Client: The target is a HEPN domain-containing protein from Spartinivicinus: MHTSLTKAELDRALIKATEMWEKSDDSDYLAKSLLYHNQLVKELDAVYKAAKLYLHSGNGAKEHTKLIRAIDKVEQIEPIKKW

The starting antibody Fv, numbered sequentially along each chain, is: VH: EVQLQQSGAELVRPGALVKLSCKASGFTYTAYATHWVKQRPEQGLEWIGRIFPETGYSIYDPKFQGKASITADTSSNTAYLQLSSLTSEDTAVYYCARSIIYFFGSYLEYWGQGTSVTVSS VL: DIQMTQSPASLSVSVGETVTITCRASENIGFNLAWYQQKQGKSPQLLVYAADDLADGVPSRFSGSGSGTQYSLKINSLQSEDFGNYYCQHYSFPGPWTFGGGTKLEIK

Here is the predicted structure of the unmutated complex.
Amino acid sequence: MHTSLTKAELDRALIKATEMWEKSDDSDYLAKSLLYHNQLVKELDAVYKAAKLYLHSGNGAKEHTKLIRAIDKVEQIEPIKKW
Amino acid sequence: EVQLQQSGAELVRPGALVKLSCKASGFTYTAYATHWVKQRPEQGLEWIGRIFPETGYSIYDPKFQGKASITADTSSNTAYLQLSSLTSEDTAVYYCARSIIYFFGSYLEYWGQGTSVTVSS
Amino acid sequence: DIQMTQSPASLSVSVGETVTITCRASENIGFNLAWYQQKQGKSPQLLVYAADDLADGVPSRFSGSGSGTQYSLKINSLQSEDFGNYYCQHYSFPGPWTFGGGTKLEIK
């Protein structure tokens, strides 16, 4: 069984999670967990794309710097990586 | 292609109420947040608030609570900023702007042309 | 509430010079920092998001840097179209999402 998440479904979930957190209506941390995982996935996708560009560039210096910056952004996302 | 078209300039008296509009085109309106920003020369840019058009949920800078009300009409892809109890402090240019809905992505990608509001006695 | 302290308030420089504008946040905002350019009589336009990502169509002579509480916008080899006002803004959750006081960049 395949269940793919559509952009429309993700957008609705992110809107709801943001509202829940802004209203302090998140006692079970469901909204917080979704929002942090969504940010982590976004930054990891940026690392994936930067790595592909670096490899296709033949280890280009500009692409190397871009990859390092993408990794730095992932490493600054606090909560999940501590566990 | 992405456009935010704002309503025309307003000349209003103190104590009155004004409602500014921001019509969106060129994108799926309910997939993005709409923000309002105030600009006075001496004060620079001030963030007023943000709305999610699909749900009508909005938040405001506390400085604008009771002053500003943000609404949206998804059938016309139009956001509104209502300003009440106008004073000379409300004389400014007001911008609408779009952001993505990801909560770490609330930077203002596209801006309307601005609406000048002049409050004079 | 997070305060953004932007400096300098104004600069008078010549075409071809390199300038740096700085912003300091009162709290850690990570990479949640944007820069905007506003030319005379126009609305603001996004230059940089996520501290160091250039918006589409922005010339490579612009660069952003920083994280945590300290951020910079650098403009290499200024062009005549670069004069105007520059603003930083944080967008760290939750709001409000405040702007720096602005920097007016003028022809010397």

Consultant: All structures and effects on binding here come from computation, not experiment.

Client: The first trial pairs VH Glu109→Asp with VL Tyr91→Arg. What happens?

Consultant: Predicted binding is improved, and this becomes the parent. In CDR-L3, VL Tyr91 has no steady contact, whereas arginine forms a salt bridge with target Glu22. VH 109 makes no steady contact either way, so the charge pair is the likelier cause, though it is not isolated.

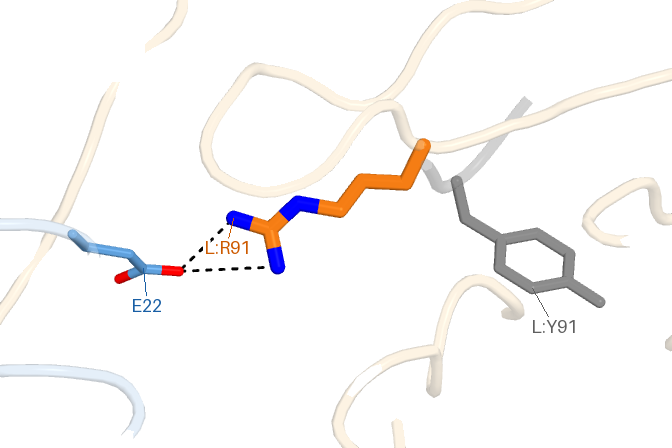
VL Tyr91→Arg beside target Glu22, with the old side chain gray, the new one orange and target residues blue. These views use one predicted model apiece and draw its polar contacts as dashes; the text follows the consensus of the predictions, so the two can differ.

Client: What about VH Tyr57→Lys with VL Phe31→Tyr?

Consultant: Predicted affinity decreases sharply. In the parent, VH Tyr57 lies against target Glu19, Glu22 and Lys23, and VL Phe31 against target Glu43, Lys73 and Gln76. The variant cannot be placed reliably, so contacts offer no explanation.

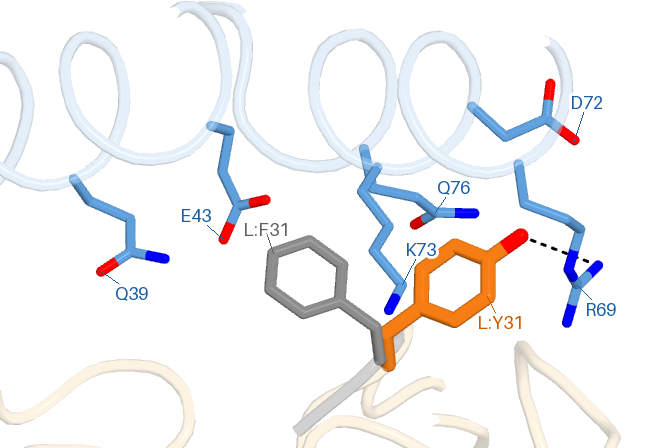
VL Phe31→Tyr with target Gln39, Glu43, Arg69, Asp72, Lys73 and Gln76.

Client: And VH Phe52→Ile with VH Tyr102→Leu?

Consultant: The modelled interaction gets much weaker. VH Phe52, in CDR-H2, covers target Ile15, Thr18 and Glu19, while isoleucine only grazes that helix, suggesting that a broad ring fits better. VH 102 moves from target Lys42 to Leu14, and the VL Arg91 salt bridge disappears. Either mutation could be responsible.

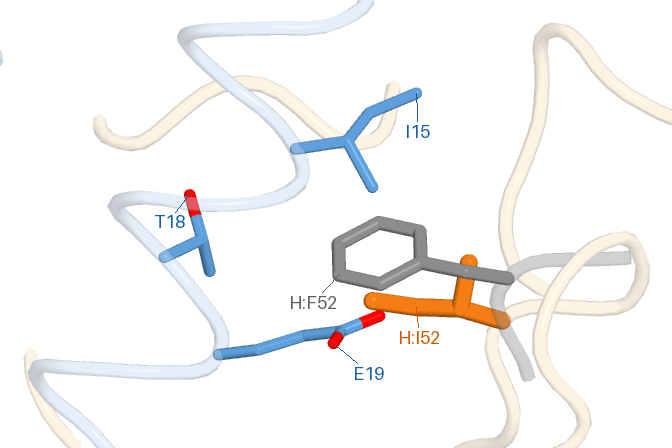
VH Phe52→Ile with target Ile15, Thr18 and Glu19.

Client: How do VH Ile59→Val and VL Asp52→Asn fare?

Consultant: Their predicted effect is negative. The shorter valine hardly reaches target Glu22, which isoleucine rests against. In CDR-L2, VL Asp52 forms salt bridges with target Arg69 and Lys73, but neutral asparagine offers only a hydrogen bond to Lys73. Losing the charge plausibly matters.

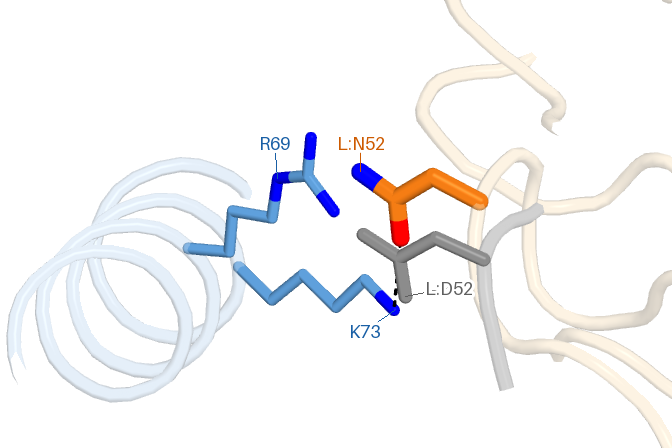
VL Asp52→Asn with target Arg69 and Lys73.

Client: Next come VH Ile101→Ala and VL Phe93→Ala.

Consultant: Predicted binding is reduced. VH 101, in CDR-H3, keeps target Ile15 but loses Leu14. VL 93 keeps target Trp21 but loses Thr18 and Glu22. Both alanines cover less surface, which probably accounts for the decline.

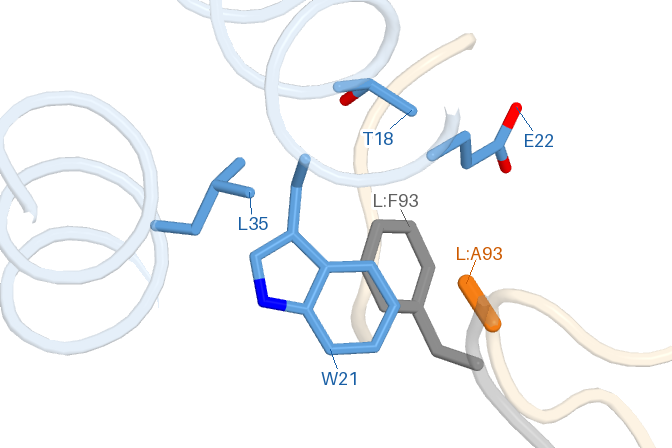
VL Phe93→Ala with target Thr18, Trp21, Glu22 and Leu35.

Client: What follows from VH Glu54→Ala with VL Pro94→Ser?

Consultant: Predicted affinity decreases. VH Glu54 only brushes target Arg12 and Ile15, and alanine still brushes Ile15. Serine loses proline's contact with target Glu22, and neighbouring VL Phe93 leaves target Thr18 and Glu22. Proline's rigidity may help hold CDR-L3 in place.

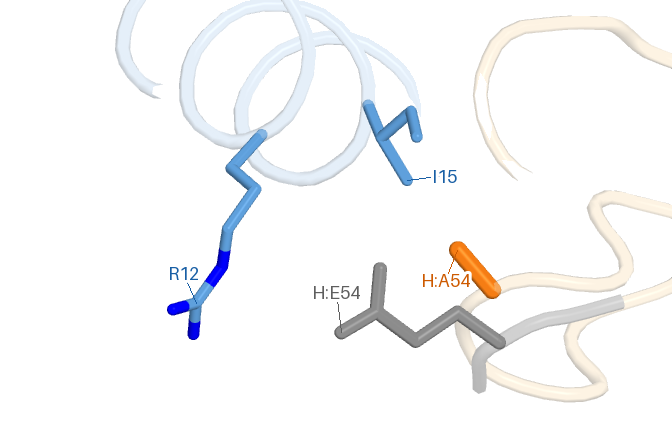
VH Glu54→Ala with target Arg12 and Ile15.

Client: Suppose VH Thr55→His accompanies VL Phe31→Tyr?

Consultant: The predicted effect is strongly negative. VH Thr55 hydrogen-bonds to target Glu19. The bulkier histidine merely skims target Ile15, and VH Phe52 loses Glu19 too. VL Tyr31, in CDR-L1, trades target Glu43 for a hydrogen bond to Asp72. Both trials containing this tyrosine fare badly, but neither isolates it.

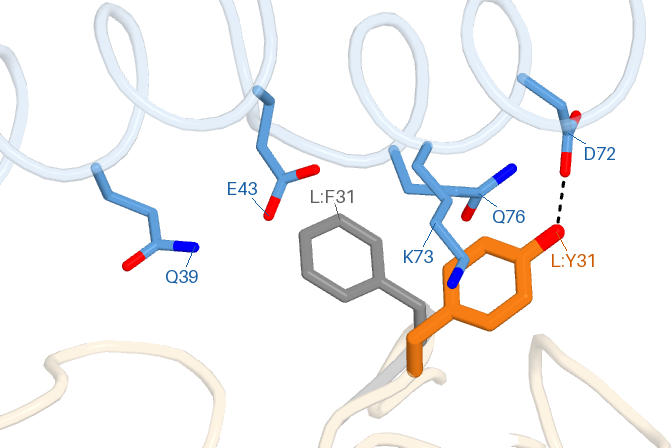
VL Phe31→Tyr with target Gln39, Glu43, Asp72, Lys73 and Gln76.

Client: What about VH Gly105→Trp with VL Ala50→Gln?

Consultant: The modelled interaction gets stronger, and both mutations carry forward into the new parent. Where glycine makes no steady contact, tryptophan lies against target Lys42 and hydrogen-bonds to Glu43. VL Gln50 keeps alanine's backbone hydrogen bond to target Lys73 and adds a bond to Glu43. Larger side chains with hydrogen-bond donors seem to suit this patch, though the credit cannot be divided.

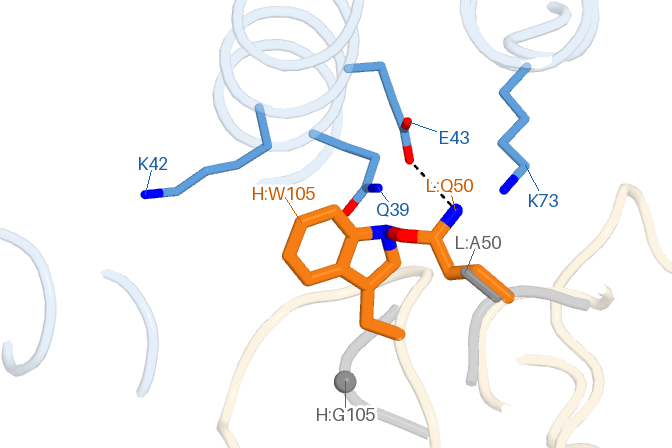
VL Ala50→Gln and VH Gly105→Trp with target Gln39, Lys42, Glu43 and Lys73.

Client: And VH Ile59→Arg with VH Phe103→Tyr?

Consultant: Predicted binding is essentially unchanged, so the parent stays. Arginine adds a salt bridge to isoleucine's packing on target Glu22. The more polar ring at VH 103 shifts from target Trp21, Leu35 and Tyr36 to Gln39 and Lys42, while VH Thr55 loses target Glu19. Gains and losses may cancel.

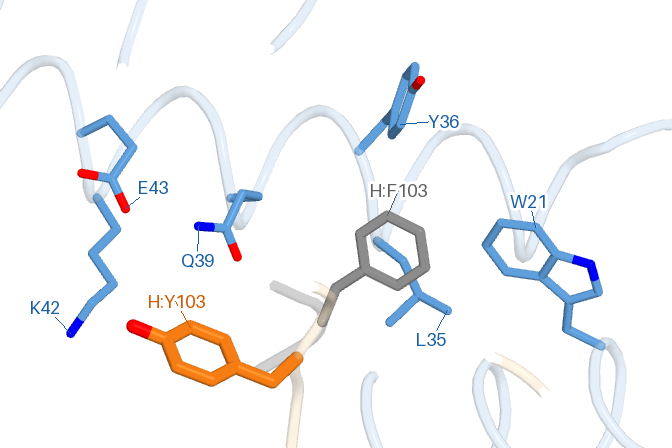
VH Phe103→Tyr with target Trp21, Leu35, Tyr36, Gln39, Lys42 and Glu43.

Client: What does VH Phe104→Leu do alone?

Consultant: The predicted effect is about neutral, and the parent is kept. Leucine still rests on target Gln39, although the backbone hydrogen bond to it goes. An aromatic ring appears dispensable here in this parent.

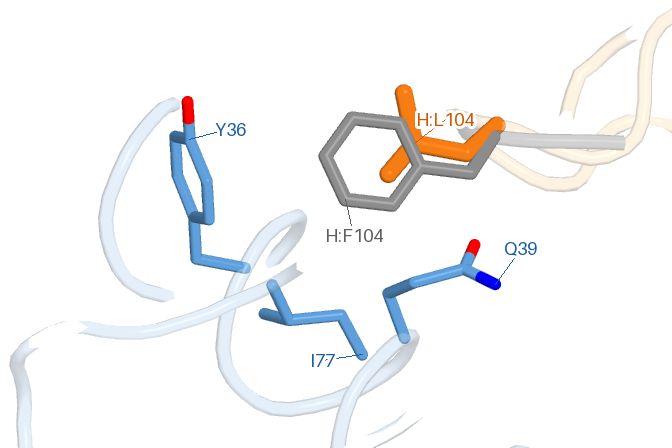
VH Phe104→Leu with target Tyr36, Gln39 and Ile77.

Client: And VH Arg50→Val?

Consultant: Predicted affinity decreases. This CDR-H2 arginine forms a salt bridge with target Glu22, whereas short, uncharged valine has no steady contact. VH Phe103 also slips off target Trp21 and Leu35, so the charge pair may help position the antibody.

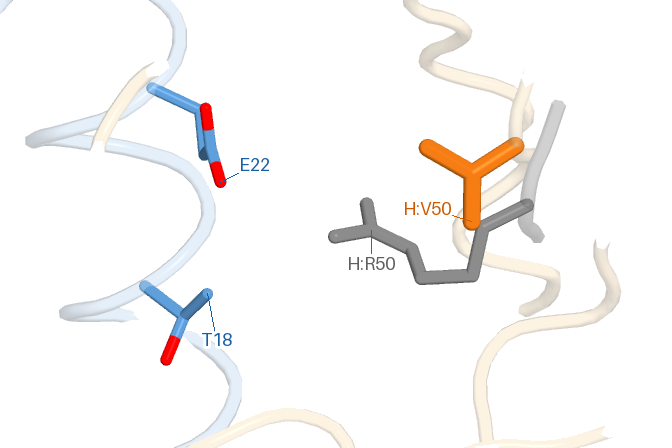
VH Arg50→Val with target Thr18 and Glu22.

Client: How about VH Tyr57→Phe with VH Ile101→Lys?

Consultant: The modelled interaction gets weaker. Phenylalanine preserves tyrosine's packing on target Glu19, Glu22 and Lys23. Lysine keeps target Ile15 but loses Asp11 and Leu14. Elsewhere, VH Glu54 loses a salt bridge with target Arg12, and VH Trp105 leaves target Lys42 and Glu43. A charge probably suits the nonpolar patch at VH 101 poorly, but the missing tyrosine hydroxyl could also matter.

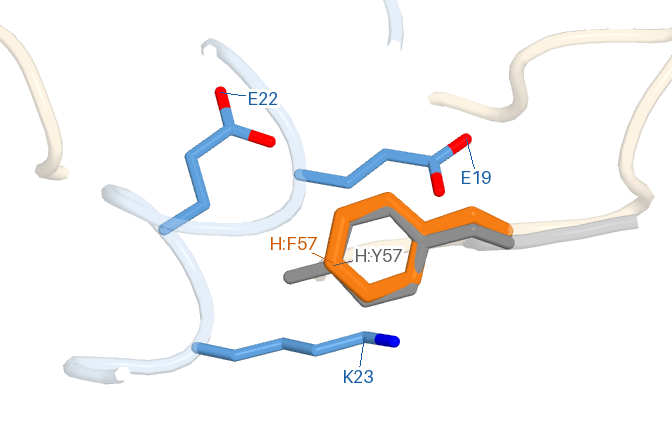
VH Tyr57→Phe with target Glu19, Glu22 and Lys23.

Client: What happens with VH Tyr102→Gly?

Consultant: Predicted binding is improved, making this the parent. Tyrosine's packing on target Leu14 and Lys42 gives way to a backbone hydrogen bond with Asn38. VH Phe103 moves from target Trp21 and Leu35 to Asn38 and Lys42, while VH Phe104 takes over Trp21. Glycine's small size and flexibility probably let CDR-H3 settle differently.

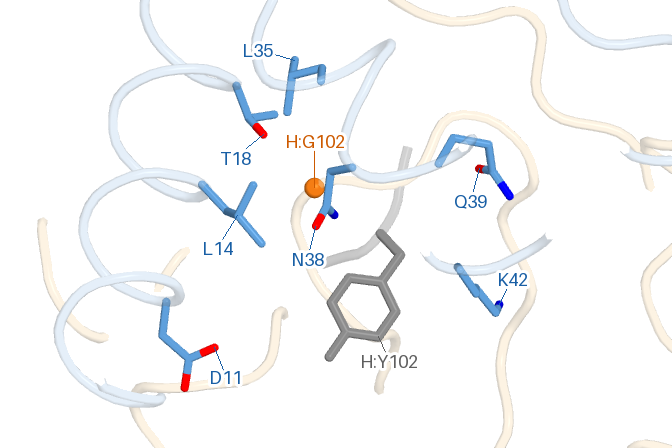
VH Tyr102→Gly with target Asp11, Leu14, Thr18, Leu35, Asn38, Gln39 and Lys42.

Client: And VL Phe93→Val?

Consultant: Predicted affinity holds about level, so phenylalanine stays. Valine keeps target Trp21 and exchanges Thr18 and Leu35 for Glu22. A medium-sized nonpolar side chain seems sufficient, whereas the earlier alanine, tried with another mutation, may be too small.

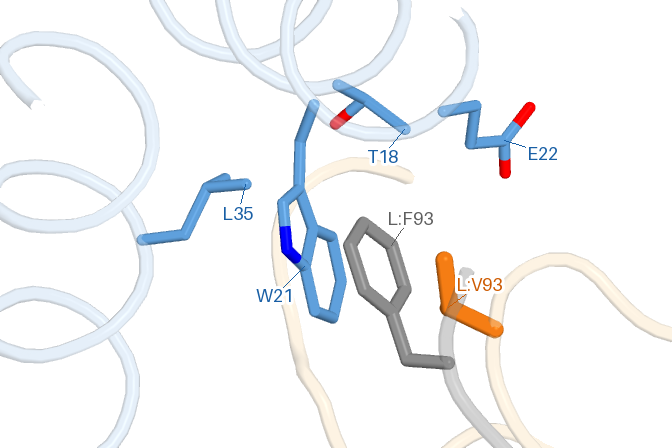
VL Phe93→Val with target Thr18, Trp21, Glu22 and Leu35.

Client: What about VH Ile100→Asp with VL Asn28→Gln?

Consultant: The modelled interaction hardly changes, and neither mutation is kept. Like isoleucine, aspartate only skirts target Lys42, forming no salt bridge. VL 28 loses its faint contact with target Gln76. Both positions appear peripheral.

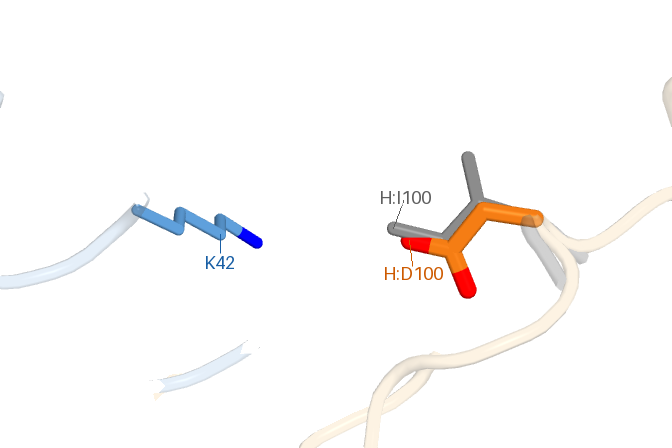
VH Ile100→Asp with target Lys42.

Client: Which design is best overall?

Consultant: The parent carrying VH Tyr102→Gly, Gly105→Trp and Glu109→Asp, with VL Ala50→Gln and Tyr91→Arg. Its predicted binding is greatly improved over the start, and its interface is modelled with confidence.

Its sequence is: VH: EVQLQQSGAELVRPGALVKLSCKASGFTYTAYATHWVKQRPEQGLEWIGRIFPETGYSIYDPKFQGKASITADTSSNTAYLQLSSLTSEDTAVYYCARSIIGFFWSYLDYWGQGTSVTVSS VL: DIQMTQSPASLSVSVGETVTITCRASENIGFNLAWYQQKQGKSPQLLVYQADDLADGVPSRFSGSGSGTQYSLKINSLQSEDFGNYYCQHRSFPGPWTFGGGTKLEIK

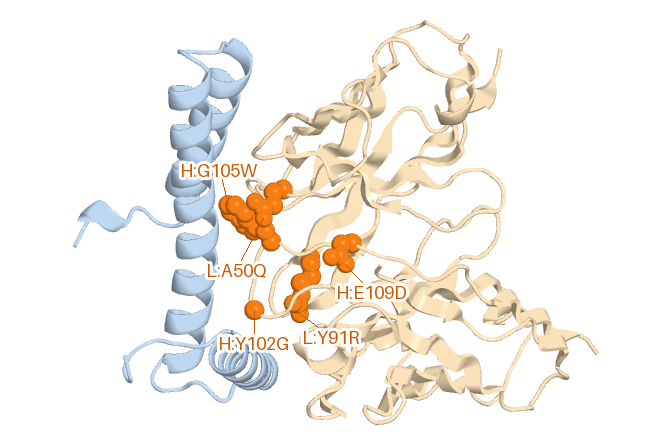
The final complex, with the target pale blue, the binder pale orange and side chains that differ from the start as orange spheres.

Client: What does this target want from a binder?

Consultant: The predictions favor complementary charges: arginines at VH 50 and VL 91 for target Glu22, and aspartates at VL 52 and 53 for the basic patch of target Arg69 and Lys73. Along the target helix from Ile15 to Lys23, they favor rings at VH 52 and 57, a small hydrogen-bonding threonine at VH 55 and a nonpolar residue at VH 101.

Around target Trp21 and Leu35, they favor medium or large nonpolar side chains at VH 104 and VL 93. Glycine at VH 102 suits the approach to target Asn38, while VH Trp105 and VL Gln50 together engage the area around target Glu43 and Lys73.

They argue against removing the VH 50 charge. More tentatively, because these mutations come in pairs, they also discourage neutralizing VL Asp52, losing the CDR-H2 rings or VL Pro94, enlarging VH Thr55, shrinking or charging VH Ile101, and putting tyrosine at VL 31.